The target is a signal transduction histidine kinase dimerisation/phosphoacceptor domain-containing protein from Verrucomicrobiota.

Target sequence: MVLPQQPVTLTPEQVAELNRKLSTMRHDINNYLSLMMAAVEMIRLRPEDAARRLATLADQPARISRAMAEFSAEFEKALGIQR

Starting nanobody (VHH), numbered sequentially along the chain: QVQLVESGGGLVQAGDSLRLSCAASGRTSTLKAVAWFRQAPGKEREFVAAISLSDGSTYYADSVRGRFTISKDNAKNTVNLRMNSLKSEDTAIYYCAAFLFFQSEGELLEEDVAYWGQGTQVTVSS

Folding the sequences together gives this model.
Amino acid sequence: MVLPQQPVTLTPEQVAELNRKLSTMRHDINNYLSLMMAAVEMIRLRPEDAARRLATLADQPARISRAMAEFSAEFEKALGIQR
Amino acid sequence: QVQLVESGGGLVQAGDSLRLSCAASGRTSTLKAVAWFRQAPGKEREFVAAISLSDGSTYYADSVRGRFTISKDNAKNTVNLRMNSLKSEDTAIYYCAAFLFFQSEGELLEEDVAYWGQGTQVTVSS
């Protein structure tokens, strides 16, 4: 990882766009976490459905990791950080 | 635990209106959506309408769009289904259903229902 050697200046428009992408990531991750919590509760209510609910639960970590990686790429692009 | 109690069913003529209510009690703060399903004699239970408890967005089966309206009353902790222009094919037992999660782009599937009401009969005579 190579960090910028000089100050980085962002326009107000660039800051707004980056903030929008951060908000989108936060919303998506909160949704995936809500799905996980609901899956746990549904298993408690109907244990016979556990296999399907566990599959839902298992799918969410990769979606969370992807959302974080996508924002990290946008952040690094906006700030000139090289990987 | 959550309990759901439907009311407002009955016998009406084709073209009439009815209003169904679903009263929720217990730990209702965990609920994310409330829906109506119906089951006609000899048929599988089908989705009718739903409302998101977080933002009030509404969703309708094509067969009822434009005739039925779902709404919530936060003061009474009820969800209502106003059914206008009723047809004989609307005859069914109507069930209130509550969900612990809701995604705006997702389907509201019967197997994802956490709590069911007992149902209320709606009969539409020609």
């Amino acid at each position: 990882m190579v960090l910028p050697q000089q100050p980085v200046t962002l326009t107000p428009e660039q800051v707004a766009e980056l903030n929008r992408k951060l908000s989108t990531m936060r919303h998506d991750i909160n949704n995936y976490l809500s799905l996980m919590m609901a899956a746990v509760e549904m298993i408690r209510l109907r244990p016979e459905d556990a296999a399907r609910r566990l599959a839902t639960l298992a799918d969410q970590p990769a979606r969370i990791s992807r959302a974080m990686a996508e924002f990290s790429a946008e952040f690094e692009k906006a700030l000139g950080i090289q990987r | 635990q959550v309990q759901l109690v439907e009311s407002g069913g009955g016998l009406v003529q084709a073209g009439d209106s009815l209003r169904l209510s679903c009263a929720a009690s217990g730990r209702t703060s965990t609920l994310k959506a409330v829906a109506w399903f119906r089951q006609a004699p000899g048929k599988e239970r089908e989705f009718v309408a739903a409302i998101s408890l977080s933002d009030g967005s509404t969703y309708y089966a094509d067969s009822v769009r434009g005739r039925f309206t779902i709404s919530k009353d936060n003061a009474k902790n009820t969800v209502n289904l106003r059914m206008n222009s009723l047809k004989s094919e609307d005859t069914a037992i109507y069930y209130c259903a509550a969900f612990l999660f809701f995604q705006s782009e997702g389907e509201l599937l019967e197997e994802d229902v956490a709590y069911w009401g007992q149902g209320t009969q709606v009969t539409v005579s020609s």

Every structure and outcome here comes from computational prediction, and none has been confirmed by experiment.

When Asp112Ser is applied to the binder's CDR3 loop, contact with the target should weaken. Asp112 forms salt bridges with the target's Arg52 and Arg53, whereas the mutant has no reliably predicted binding position. A short, neutral serine probably cannot replace a carboxylate beside two positive charges. The starting design remains the reference, the best design so far and the one on which each new mutant is built.

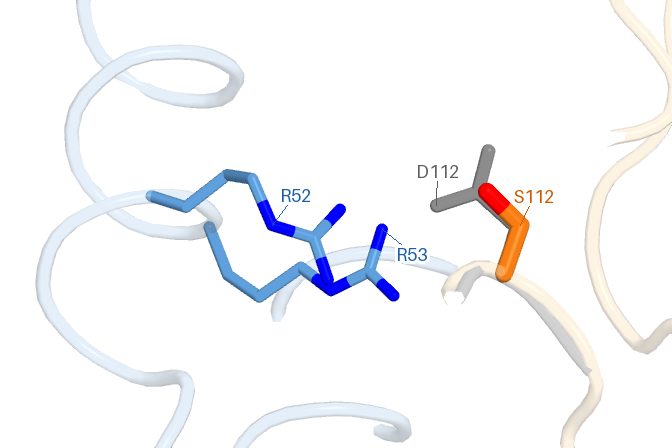
Asp112Ser laid onto the reference pose, with the old side chain in gray, the new one in orange and target Arg52 and Arg53 in blue. Throughout, dashed lines are the polar contacts of just the one model drawn; the text goes by what most predictions agree on, which may be fewer bonds.

The Tyr115Thr mutant's affinity probably sinks below that of the reference. Tyr115 rests against the target's Leu45, and with threonine the binder cannot be placed with confidence. The small, branched side chain likely lacks the ring's reach and nonpolar surface, and Tyr115 stays.

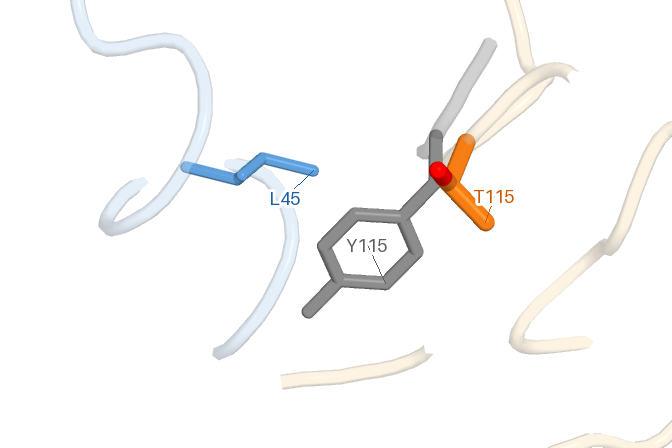
Tyr115Thr beside target Leu45.

With Asp112Glu in place, the binder appears to match the reference in predicted binding. Glutamate keeps the salt bridges to target Arg52 and Arg53, and the binder's Gln103 gains a hydrogen bond to target Asn31. Charge seems to matter more here than exact length, but with no clear gain the mutation is not kept.

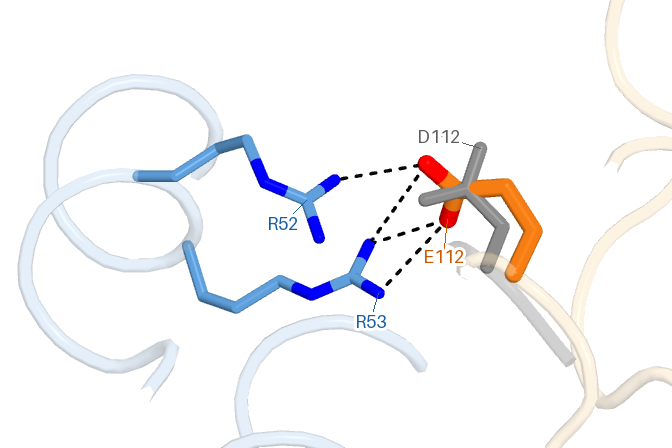
Asp112Glu beside target Arg52 and Arg53.

When Phe101Trp/Asp112Gly is introduced, binding is expected to weaken. In the reference, Phe101 touches target Leu35 and Asp112 pairs with the two arginines; the mutant yields no dependable complex. Losing the charge is a plausible cause, though the bulkier indole or glycine's flexibility could contribute. Neither mutation is retained.

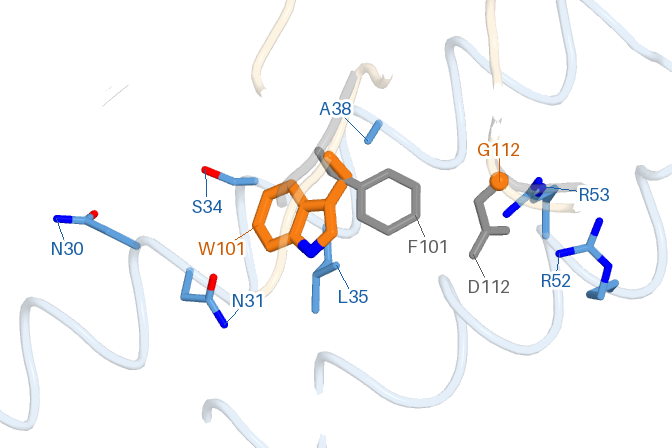
Phe101Trp/Asp112Gly laid onto the reference pose, near target residues including Leu35, Arg52 and Arg53.

For Gly106Ser/Asp112Asn, predicted affinity falls below the reference's, and both mutations are dropped. Gly106 has no consistent target contact to lose, while asparagine keeps roughly the shape of Asp112 without the charge behind its salt bridges. The mutant's placement is uncertain. This fits a need for an acid at 112, although an effect of serine on the loop cannot be excluded.

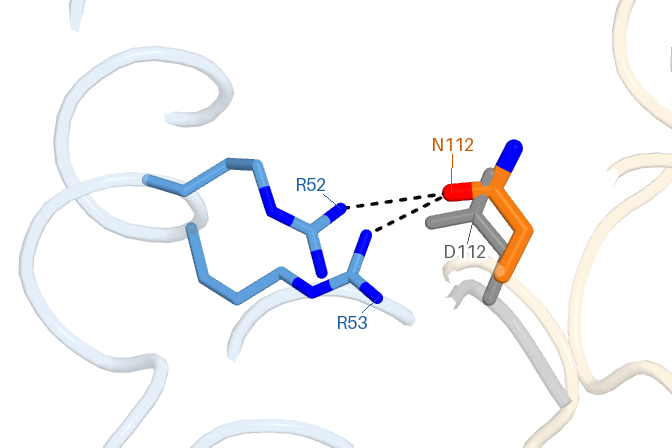
Asp112Asn beside target Arg52 and Arg53.

With Leu100Phe in place, the binder is predicted to outbind the reference by a wide margin. Leu100, in CDR3, lies against Ala38, Glu41 and Met42 on a target helix. Phenylalanine keeps these contacts and reaches Leu45, one turn further along, so its broad ring probably covers this largely nonpolar patch more fully. Elsewhere, binder Thr30 now touches target Glu41 and binder Glu105 hydrogen-bonds to target His27, while binder Glu111 stops packing against target Arg52. This mutant becomes the reference.

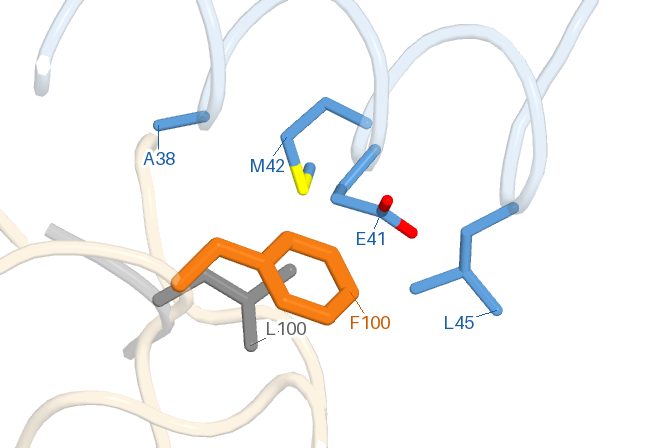
Leu100Phe with target Ala38, Glu41, Met42 and Leu45.

When Phe101Thr/Gln103Asn is applied, the modelled interaction weakens. In the reference, Phe101 contacts target Leu35 and Ala38, and Gln103 just grazes target Asn31. Threonine keeps only Ala38, and asparagine finds no lasting partner. The new contacts of binder Thr30 and Glu105 also vanish. Both replacements may simply be too short, but their effects cannot be separated, and neither is kept.

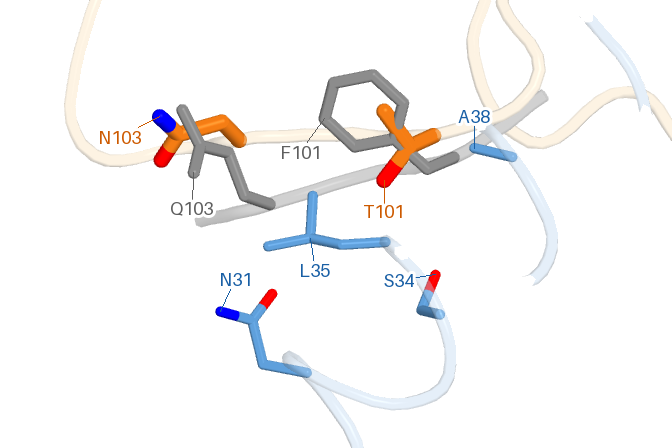
Phe101Thr/Gln103Asn with target Asn31, Ser34, Leu35 and Ala38.

The Tyr115Leu mutant's affinity is expected to drop far below the reference's. Tyrosine's contact with target Leu45 gives way to a complex with no well-defined arrangement. Since leucine is itself hydrophobic, nonpolar character alone seems insufficient, and the ring's shape or length may be what counts. The reference is unchanged.

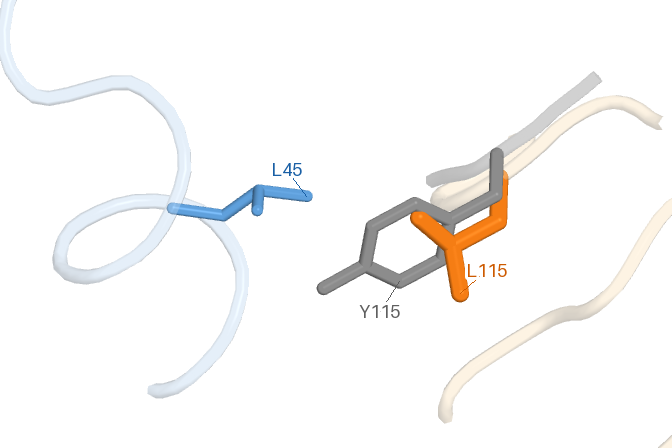
Tyr115Leu beside target Leu45.

With Phe101Tyr/Gln103Leu in place, the binder appears in the prediction to outbind the reference. Tyrosine preserves the ring's contacts with target Leu35 and Ala38. Leucine packs against target Asn31, which glutamine only brushes, and binder Glu105 gains a hydrogen bond to that same asparagine. Closer packing alongside an intact ring may explain the gain, though neither mutation can be credited alone. Both are carried forward.

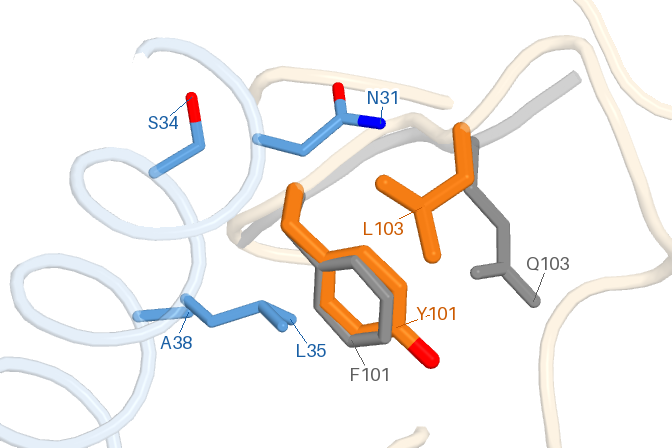
Phe101Tyr/Gln103Leu with target Asn31, Ser34, Leu35 and Ala38.

For Thr30Lys/Glu107Pro, computed affinity rises above that of the reference. In CDR1, lysine keeps threonine's contact with target Glu41 and adds a salt bridge to it, although it also comes near the positive charge of target Arg44. Position 107 in CDR3 makes no sustained contact as either glutamate or proline. The new ion pair may help, as may a loop stiffened by proline, but this mutant cannot distinguish the two. Both mutations join the reference.

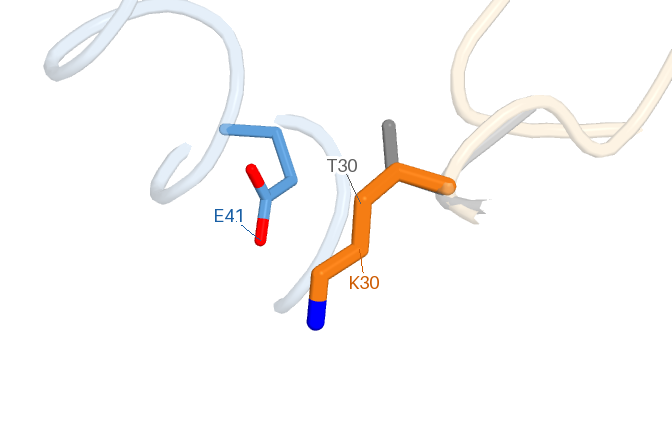
Thr30Lys beside target Glu41.

When Leu103His/Ala114Asp is introduced, predicted binding weakens sharply. In the reference, Leu103 sits against target Asn31 and Ala114 makes a backbone hydrogen bond with target Arg46; no trustworthy pose emerges for the mutant. Histidine may fit less well than leucine, or aspartate may bring a charge too near the target's nonpolar Met42 and Leu45. Neither mutation is kept.

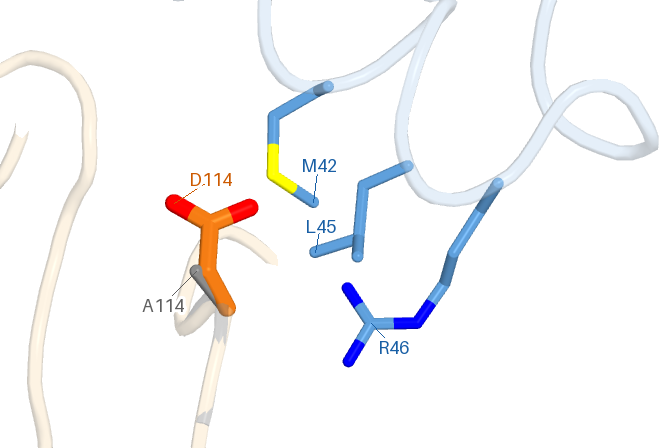
Ala114Asp laid onto the reference pose, with target Met42, Leu45 and Arg46.

With Phe100Ser in place, the binder is predicted to underperform the reference severely. Phe100 spans target Ala38, Glu41, Met42 and Leu45, and without it the binder's position becomes uncertain. A small, polar serine presumably leaves this patch uncovered. As the only mutation, it points directly to the importance of Phe100, which stays.

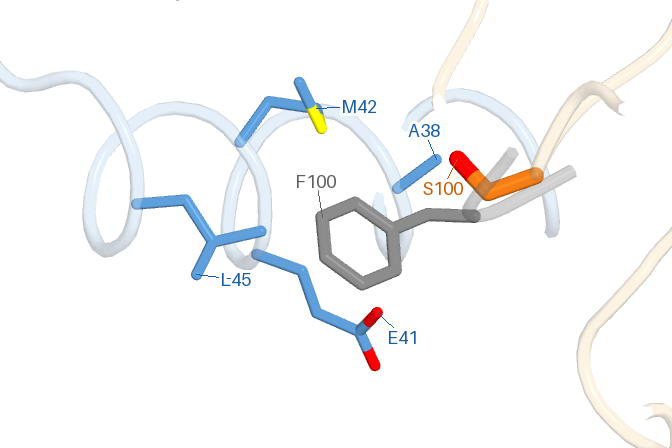
Phe100Ser with target Ala38, Glu41, Met42 and Leu45.

The Leu103Val/Asp112Leu mutant's modelled affinity sinks far below the reference's. Valine still touches target Asn31. Asp112, which in this reference pairs with target Arg53 alone, gives way to a leucine that merely rests against that arginine. The lost salt bridge is the likelier cause, suggesting that packing cannot stand in for charge here, though valine may share the cost. Both mutations are discarded.

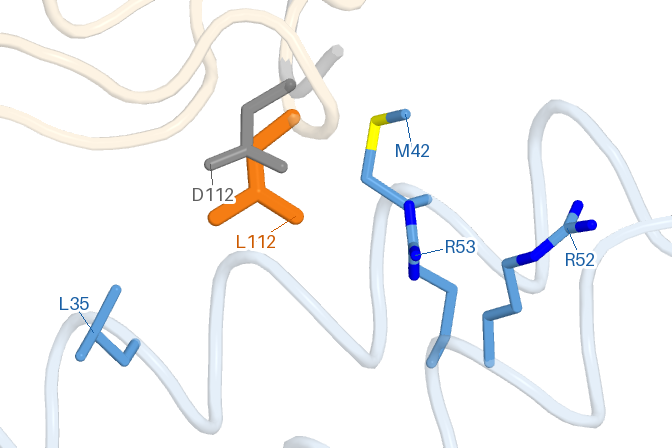
Asp112Leu with target Leu35, Met42, Arg52 and Arg53.

When Tyr115Val is applied, contact with the target is expected to weaken greatly. Valine loses tyrosine's hold on target Leu45 and finds no other steady partner. The salt bridge from binder Lys30 to target Glu41 also disappears, along with that lysine's approach to target Arg44 and the hydrogen bond from binder Glu105 to target His27. Tyr115 may therefore help seat the whole binder, and it is retained.

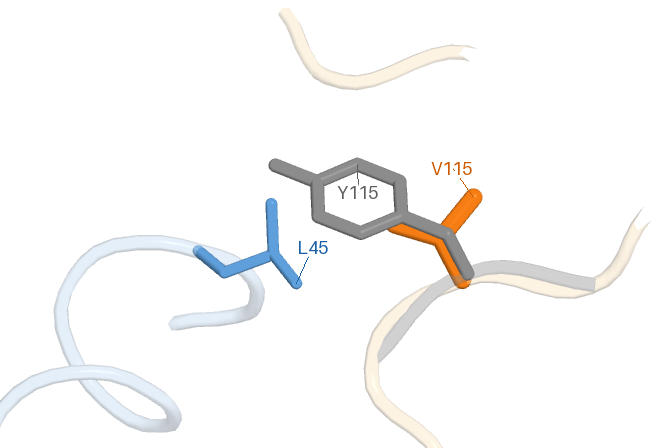
Tyr115Val beside target Leu45.

With Phe100Tyr/Asp112Asn in place, the binder falls far short of the reference in predicted binding. Phe100's packing on the helix and Asp112's bridge to target Arg53 give way to an unresolved binding mode. The added hydroxyl may suit the nonpolar patch poorly, but every earlier mutant lacking the acid also fares worse, so tyrosine cannot be judged separately. The reference stands.

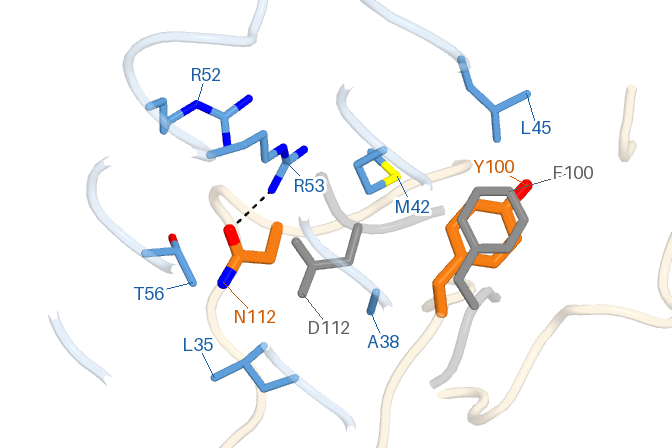
Phe100Tyr/Asp112Asn among target residues including Ala38, Met42, Leu45, Arg52 and Arg53.

For Lys30Ser/Phe100Pro, predicted affinity lies far below that of the reference. The mutations remove both the charge that pairs with target Glu41 and the ring covering the adjacent patch, and no convincing complex results. Proline may also distort CDR3. Judging by Phe100Ser, losing the ring could be enough, but serine's share is unknown. Neither mutation is adopted.

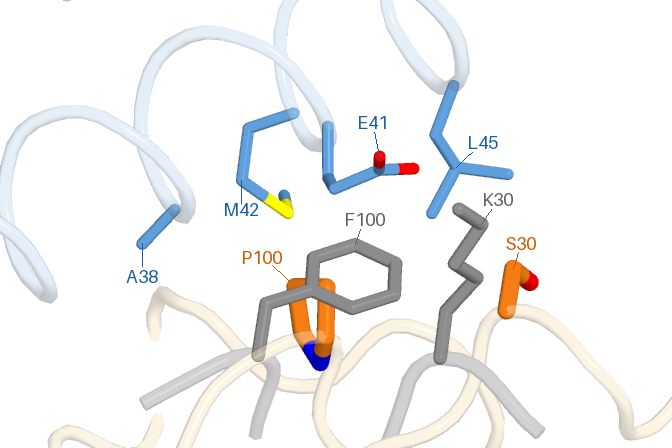
Lys30Ser/Phe100Pro with target Ala38, Glu41, Met42 and Leu45.

The best design overall carries Thr30Lys/Leu100Phe/Phe101Tyr/Gln103Leu/Glu107Pro. It is predicted to bind far better than the starting nanobody, with moderate confidence in the modelled interface.

Final sequence: QVQLVESGGGLVQAGDSLRLSCAASGRTSKLKAVAWFRQAPGKEREFVAAISLSDGSTYYADSVRGRFTISKDNAKNTVNLRMNSLKSEDTAIYYCAAFFYFLSEGPLLEEDVAYWGQGTQVTVSS

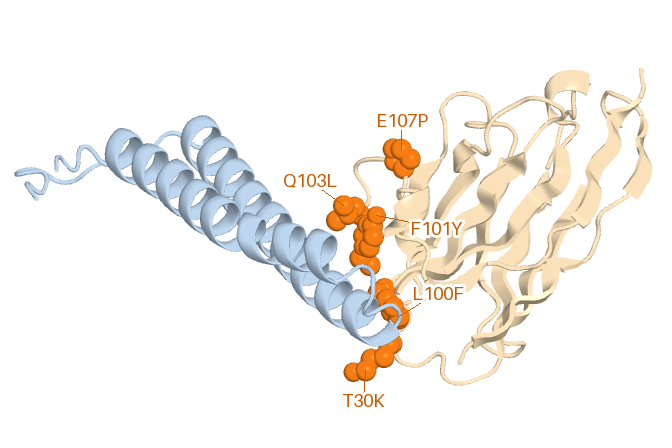
The whole final complex, with the target in pale blue, the binder in pale orange and side chains that differ from the start as orange spheres.

The predictions favor a binder whose CDR3 lays aromatic rings along the target's helical surface and offers an acid to its arginines. Positions 100, 112 and 115 have the clearest support: phenylalanine at 100 covers target Ala38, Glu41, Met42 and Leu45, tyrosine at 115 meets Leu45, and aspartate at 112 pairs with Arg53. Glutamate at 112 does about as well in the starting design.

Paired mutations give more tentative support to tyrosine at 101 against target Leu35 and Ala38, leucine at 103 against Asn31, lysine at 30 beside Glu41, and proline at 107. Binder Glu105 adds hydrogen bonds to target His27 and Asn31 despite lying near the like charge of Asp28. Backbone hydrogen bonds link binder Glu111 to target Arg53, and binder Val113 and Ala114 to target Arg46.

The predictions argue against removing the negative charge at 112, replacing the ring at 100 with a small side chain, or trading Tyr115 for threonine, leucine or valine. They also disfavor shortening 101 and 103 together, and combining histidine at 103 with aspartate at 114.